The binder covered a patch of bacterial translation initiation factor IF-1 made of several β-strands and an adjoining loop, a surface that mixes aromatic and aliphatic side chains with charged ones. All structures and binding outcomes described here were computed, and none was measured.

Target sequence: MEKLTYYQEITFNGKKQKRKKEEVIKMTGKVTKMHSTKNYDVLLENDQEIKAYISGKMSLHNIKLIPGDMVDVEISPFNLTLGRIVFRHK

Starting design, an 83-residue helical minibinder: SHLHKRLIAQMVKQNPDAHKAFMEFLREYARRKGLPLGSPEEEWEGMEALMDDPEAVRGLIKRLIPLAQSEEERRELEEALNQ

Predicted starting complex, target first:
Amino acid sequence: MEKLTYYQEITFNGKKQKRKKEEVIKMTGKVTKMHSTKNYDVLLENDQEIKAYISGKMSLHNIKLIPGDMVDVEISPFNLTLGRIVFRHK
Amino acid sequence: SHLHKRLIAQMVKQNPDAHKAFMEFLREYARRKGLPLGSPEEEWEGMEALMDDPEAVRGLIKRLIPLAQSEEERRELEEALNQ
Repeated sequence: MEKLTYYQEITFNGKKQKRKKEEVIKMTGKVTKMHSTKNYDVLLENDQEIKAYISGKMSLHNIKLIPGDMVDVEISPFNLTLGRIVFRHK
Repeated sequence: SHLHKRLIAQMVKQNPDAHKAFMEFLREYARRKGLPLGSPEEEWEGMEALMDDPEAVRGLIKRLIPLAQSEEERRELEEALNQ
């Protein structure tokens, strides 16, 4: 598993600020099943199958995934069977 | 607060009983706060809400102390309550 530290950009009183966010585990996986346009099963590179939802950013771009698509998934540090899909590989 | 999150995440990852206790606590928390948990997105958001709530985190740590698998882990959890 790869752990990443990342920053959120926020706006406060009209000024942009960056805030350090909690580390989120990120892994590559393959979509194995579509439950809806937002919810999928993903087989991770460590052979674990998890439930994942499509990120709000990807949903805004009307991205639809199909079984076989390769994706990047952020894994919940508190439930390793739960993820958020943040990127679709070409 | 980041130390507490890392300690809890590490324990939940390594200890199935701790994972079960965490999920039970999350369900109780969501019920009290009126938060839905019926989808993966809702579960993710509920966990974020819980972990950003200092009083809830203290309650969660108290629930996890009896489940510690080593004296070091128990001590770390007890120290987290004193912060």

The binder's first helix lay against target Glu22, Glu23 and the loop from Pro77 to Leu80, while its third helix reached across to target Tyr53. Side chains from the first three helices gathered around target Phe78. Each variant made one swap in the best design so far, called the template.

## Variant 1: E41I

Binder Glu41, in helix 3, formed a salt bridge with target Lys38 and rested against target Tyr53. When the binder was modified through E41I, its predicted affinity fell sharply. No reliable bound arrangement emerged, and the swap was dropped. Isoleucine cannot pair with lysine, and its β-branched shape may also have fitted poorly beside Tyr53.

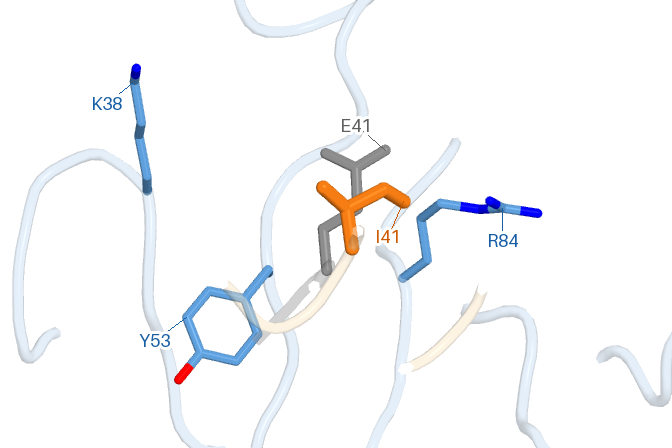
E41I is shown with the old side chain in gray, the new one in orange, and target Lys38, Tyr53 and Arg84 in blue. Throughout, dashed lines are the polar contacts of just the one model drawn; the text follows the consensus of the predictions, so the two can differ.

## Variant 2: P40F

P40F replaced a helix 3 proline that touched target Asn39 and Tyr53. The variant was predicted to bind less strongly than the template and was set aside. Phe40 kept both contacts and also reached target Lys51, Ala52 and Leu82, but neighboring binder Glu41 lost its salt bridge to target Lys38. The bulky ring probably disturbed the local fit more than its added contacts could repay.

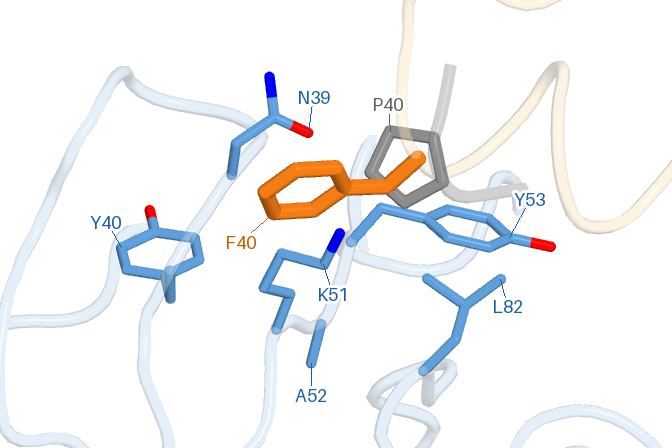
P40F is shown with target Asn39, Lys51, Ala52, Tyr53 and Leu82.

## Variant 3: E41F

E41F put an aromatic ring in place of the glutamate that met target Lys38 and Tyr53. Put simply, the swap made the modelled binder stick less tightly, and it was not kept. Phe41 still lay against Tyr53, but the salt bridge was gone and the binder shifted on the target. Aromatic contact apparently did not make up for the missing charge.

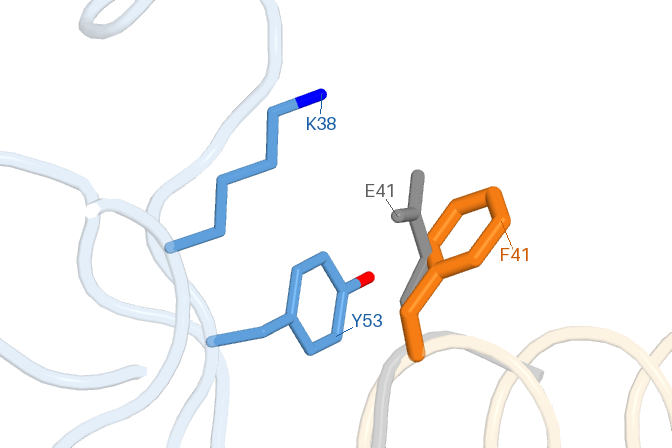
E41F is shown beside target Lys38 and Tyr53.

## Variant 4: E43T

Binder Glu43, in helix 3, hydrogen-bonded to target Asn79 and touched target Leu82. With E43T, predicted binding worsened, and the template stood. Thr43 retained the Leu82 contact but not the hydrogen bond. Threonine was probably too short to reach Asn79, and it is also less suited to a helix than glutamate.

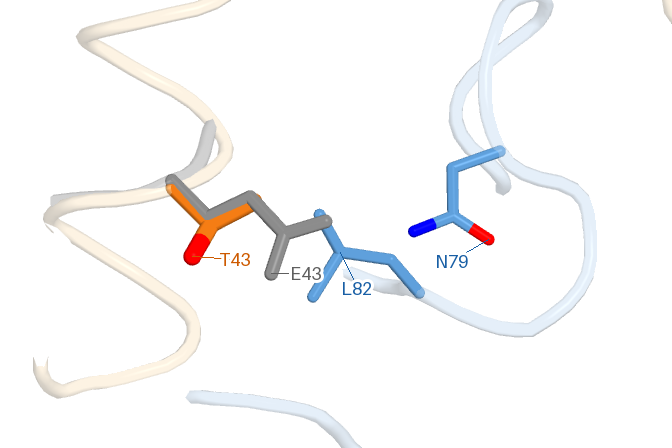
E43T is shown with target Asn79 and Leu82.

## Variant 5: P16K

Binder Pro16, in helix 2, had no lasting contact with the target. When the binder was altered through P16K, its computed affinity held steady, and the swap was not adopted. Lys16 did not engage the target either, which likely explains the tolerance. Binder His19 gained a contact with target Asn79, to no evident benefit.

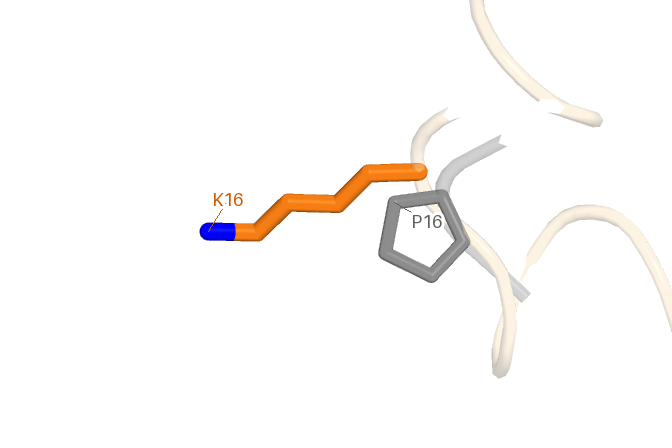
P16K is shown, with no target residue near enough to be drawn.

## Variant 6: A9Y

A9Y enlarged a helix 1 alanine that sat against target Pro77 and Phe78. The variant was predicted to bind far less strongly than the template and was discarded. It could not be placed on the target with confidence. Alanine's methyl group probably let the helix lie close to the loop, leaving no room for a tyrosine ring.

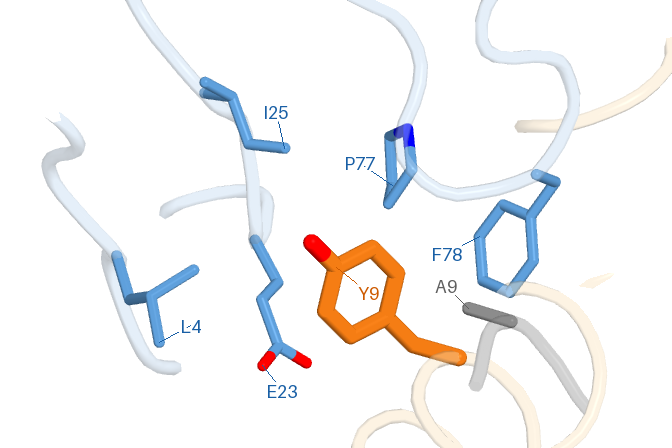
A9Y is shown with target Glu23, Ile25, Pro77 and Phe78.

## Variant 7: M23I

Binder Met23, in helix 2, only grazed target Asn79. M23I loosened the binder's predicted hold, so methionine stayed. Ile23 still only brushed Asn79, but contacts changed elsewhere. Binder Lys5 reached target Phe78 while binder Val12 lost it, and binder Glu43 traded its hydrogen bond to Asn79 for a salt bridge with target Lys51. The branched side chain may have altered how the helices packed together, affecting the interface indirectly.

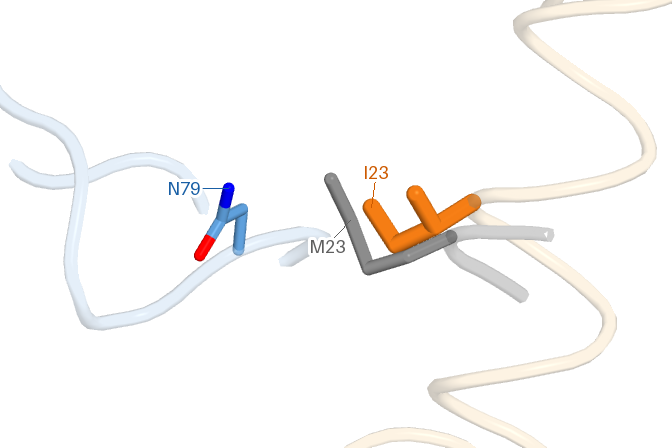
M23I is shown near target Asn79.

## Variant 8: K5R

Binder Lys5, in helix 1, lay against target Glu22 and formed a salt bridge with it. With K5R, predicted binding improved, and this variant became the template. Arg5 kept both interactions and also touched target Phe78, while binder Trp44 gained a contact with target Val24. Arginine's longer reach and flat guanidinium group plausibly let it serve the acid and the aromatic ring at once.

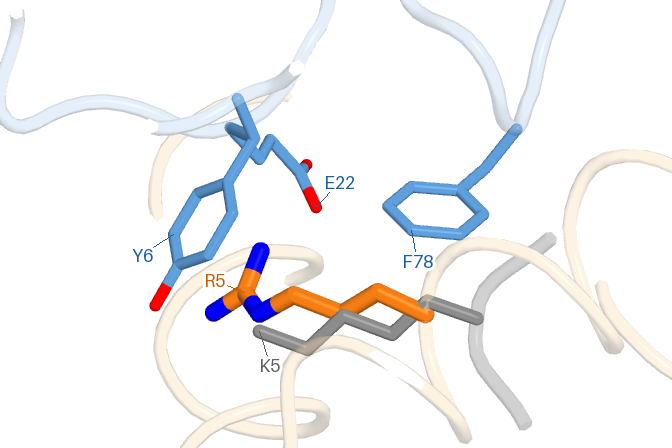
K5R is shown with target Tyr6, Glu22 and Phe78.

## Variant 9: E41I

In the template carrying Arg5, binder Glu41 still paired with target Lys38 and touched target Tyr53. E41I was applied to this background, and predicted affinity fell steeply. As before, no dependable complex was obtained and the swap was dropped. The gain in helix 1 evidently could not offset an uncharged, branched residue at this site.

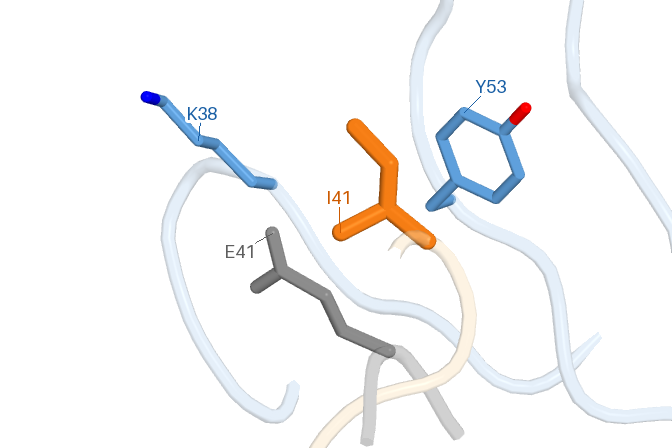
E41I is shown with target Lys38 and Tyr53.

## Variant 10: M51W

M51W replaced a helix 3 methionine that leaned on target Phe78. The variant was computed to bind much more weakly than the template and was not retained. Its position on the target was too uncertain to assign contacts. A rigid indole probably crowded the pocket around Phe78, where flexible methionine could adapt.

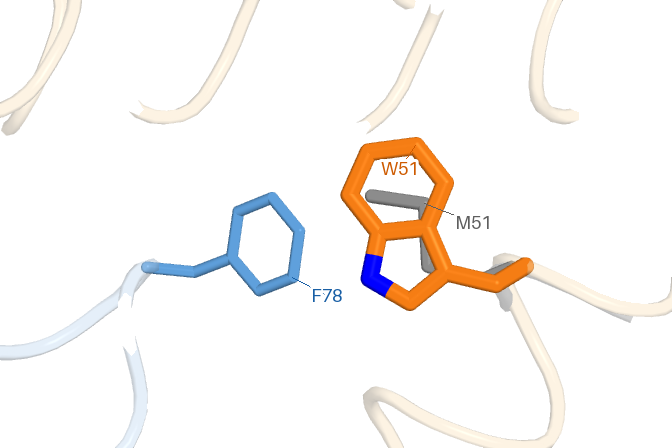
M51W is shown next to target Phe78.

## Variant 11: M47I

Binder Met47, in helix 3, touched target Phe78, Asn79 and Leu82. In short, M47I made the modelled binder stick more tightly, and it joined K5R in the template. Ile47 contacted only Phe78, so the contacts alone did not explain the gain. A compact, less flexible hydrophobic side chain may have formed a better-defined wall beside the ring.

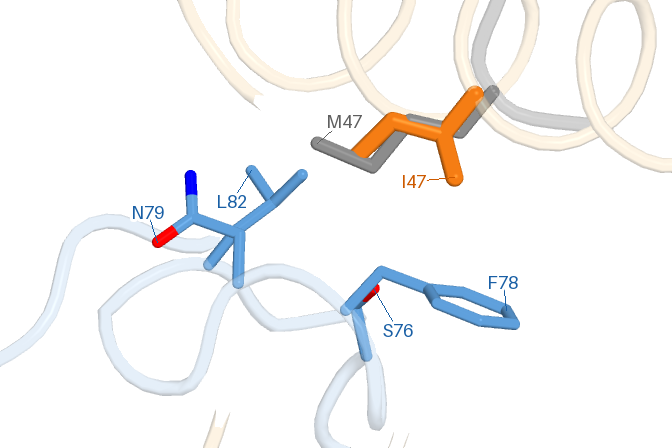
M47I is shown with target Ser76, Phe78, Asn79 and Leu82.

## Variant 12: E41W

E41W placed tryptophan where the binder's glutamate bridged to target Lys38 and met target Tyr53. Predicted binding worsened, and Glu41 remained. Like phenylalanine, Trp41 kept the Tyr53 contact without the salt bridge. Both aromatics cost less than isoleucine, perhaps because a flat ring could still settle against the tyrosine.

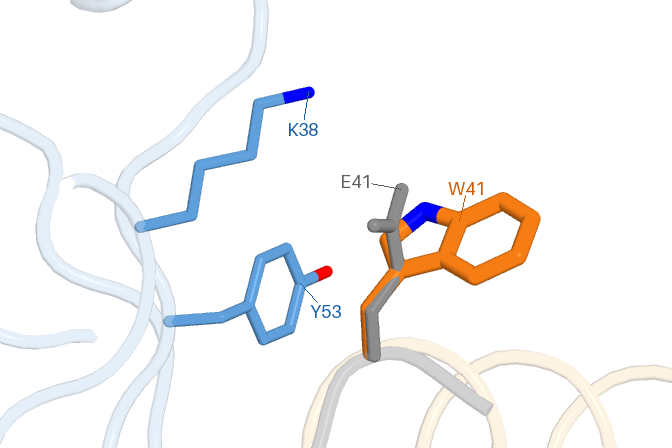
E41W is shown alongside target Lys38 and Tyr53.

## Variant 13: H2F

Binder His2, at the start of helix 1, made only glancing contact with target Glu22. When the binder was changed through H2F, its expected affinity stayed about level, and histidine was kept. Phe2 merely skimmed target Glu23. This acidic edge of the site probably offered a hydrophobic ring little to bury against.

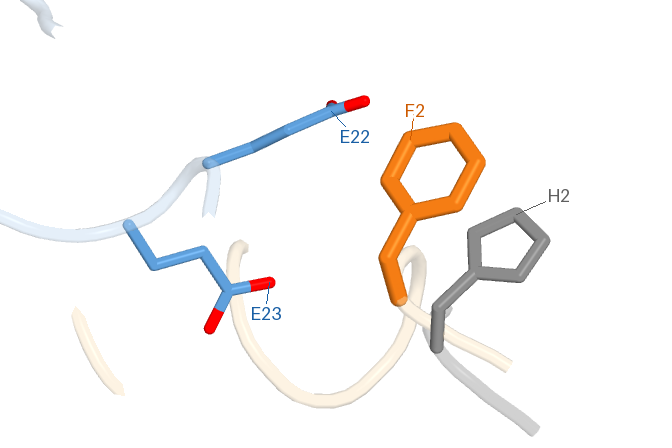
H2F is shown near target Glu22 and Glu23.

## Variant 14: K13Q

K13Q replaced a helix 1 lysine that rested on target Leu80. The variant was predicted to bind more strongly than the template and took its place, carrying K5R and M47I along. Gln13 kept the Leu80 contact and added a hydrogen bond to the backbone of target Pro77, and the binder shifted its seating. The neutral amide likely suited this largely nonpolar stretch of loop better than a charge did, although the shift may also have contributed.

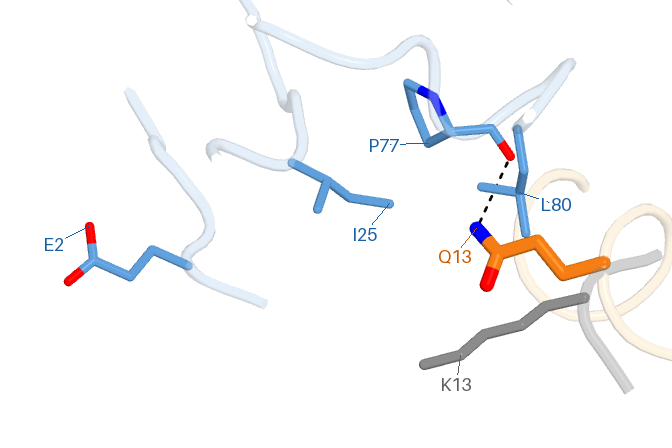
K13Q is shown with target Ile25, Pro77 and Leu80.

## Variant 15: D52H

Binder Asp52, in helix 3, made no consistent contact with the target. D52H left the modelled binder sticking about as tightly as before and was not taken forward. His52 likewise found no stable partner, suggesting that this position lay outside the interface despite adjoining binder Met51.

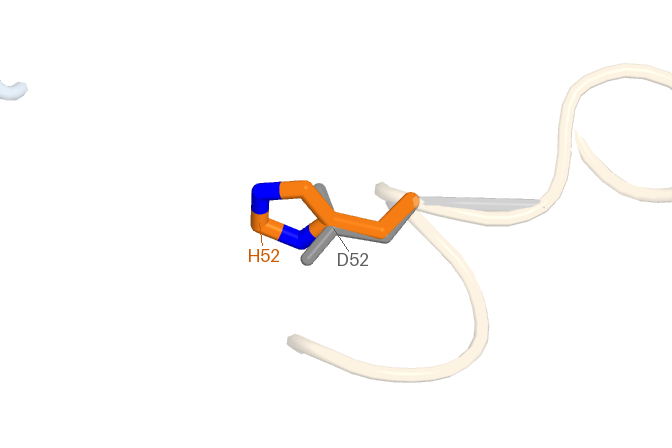
D52H is shown with the old binder laid onto the new pose and no target residue close enough to be drawn.

## Variant 16: D52E

D52E lengthened the same noncontacting aspartate while keeping its charge. Predicted binding was steady, and the template was unchanged. Glu52 formed no persistent target contact, consistent with a position where neither length nor charge mattered much.

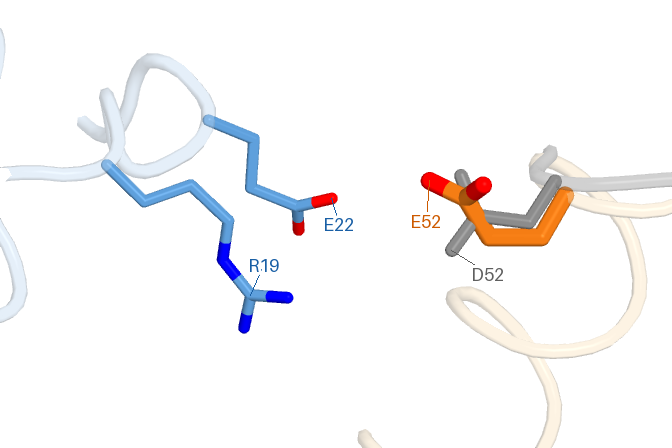
D52E is shown with target Arg19 and Glu22.

## The final design

The best design carried K5R, M47I and K13Q. It was predicted to bind far better than the starting design, and its interface was modelled with confidence.

Final sequence: SHLHRRLIAQMVQQNPDAHKAFMEFLREYARRKGLPLGSPEEEWEGIEALMDDPEAVRGLIKRLIPLAQSEEERRELEEALNQ

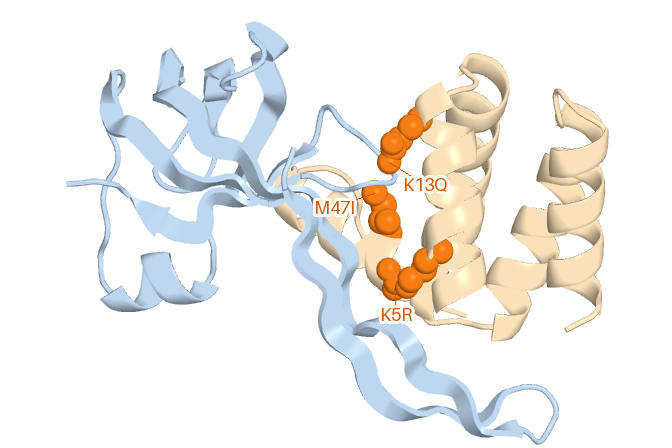
The whole final complex is shown with the target in pale blue, the binder in pale orange, and the side chains changed by K5R, K13Q and M47I as orange spheres.

## What the target wants from a binder

The predictions favored a close-fitting pocket around target Phe78, lined by binder Arg5, Ile8, Ala9, Val12, Phe22, Ile47 and Met51. Within it, they preferred arginine to lysine at position 5, a small residue at 9, a compact hydrophobe at 47 and flexible methionine at 51. Polar side chains long enough to reach the same loop completed the grip, with binder Gln13 bonding to the backbone of target Pro77 and binder Glu43 to target Asn79.

On the strands, binder Trp44 spread across target Val24, Tyr53, Glu74 to Ser76 and Leu82 to Arg84. It appeared to be an anchor, though it was never swapped. Beside it, the predictions favored proline at binder position 40 and glutamate at 41. The salt bridges from binder Glu41 to target Lys38 and from binder Arg5 to target Glu22 were absent from the final model, so charge pairing may not be the whole reason for either preference.

The predictions argued most strongly against large aromatics at binder positions 9 and 51 and isoleucine at 41. They also disfavored aromatics at 40 and 41, threonine at 43 and isoleucine at 23, while the swaps at 2, 16 and 52 made little difference. Overall, they favored snug shapes and well-placed polar groups over added bulk.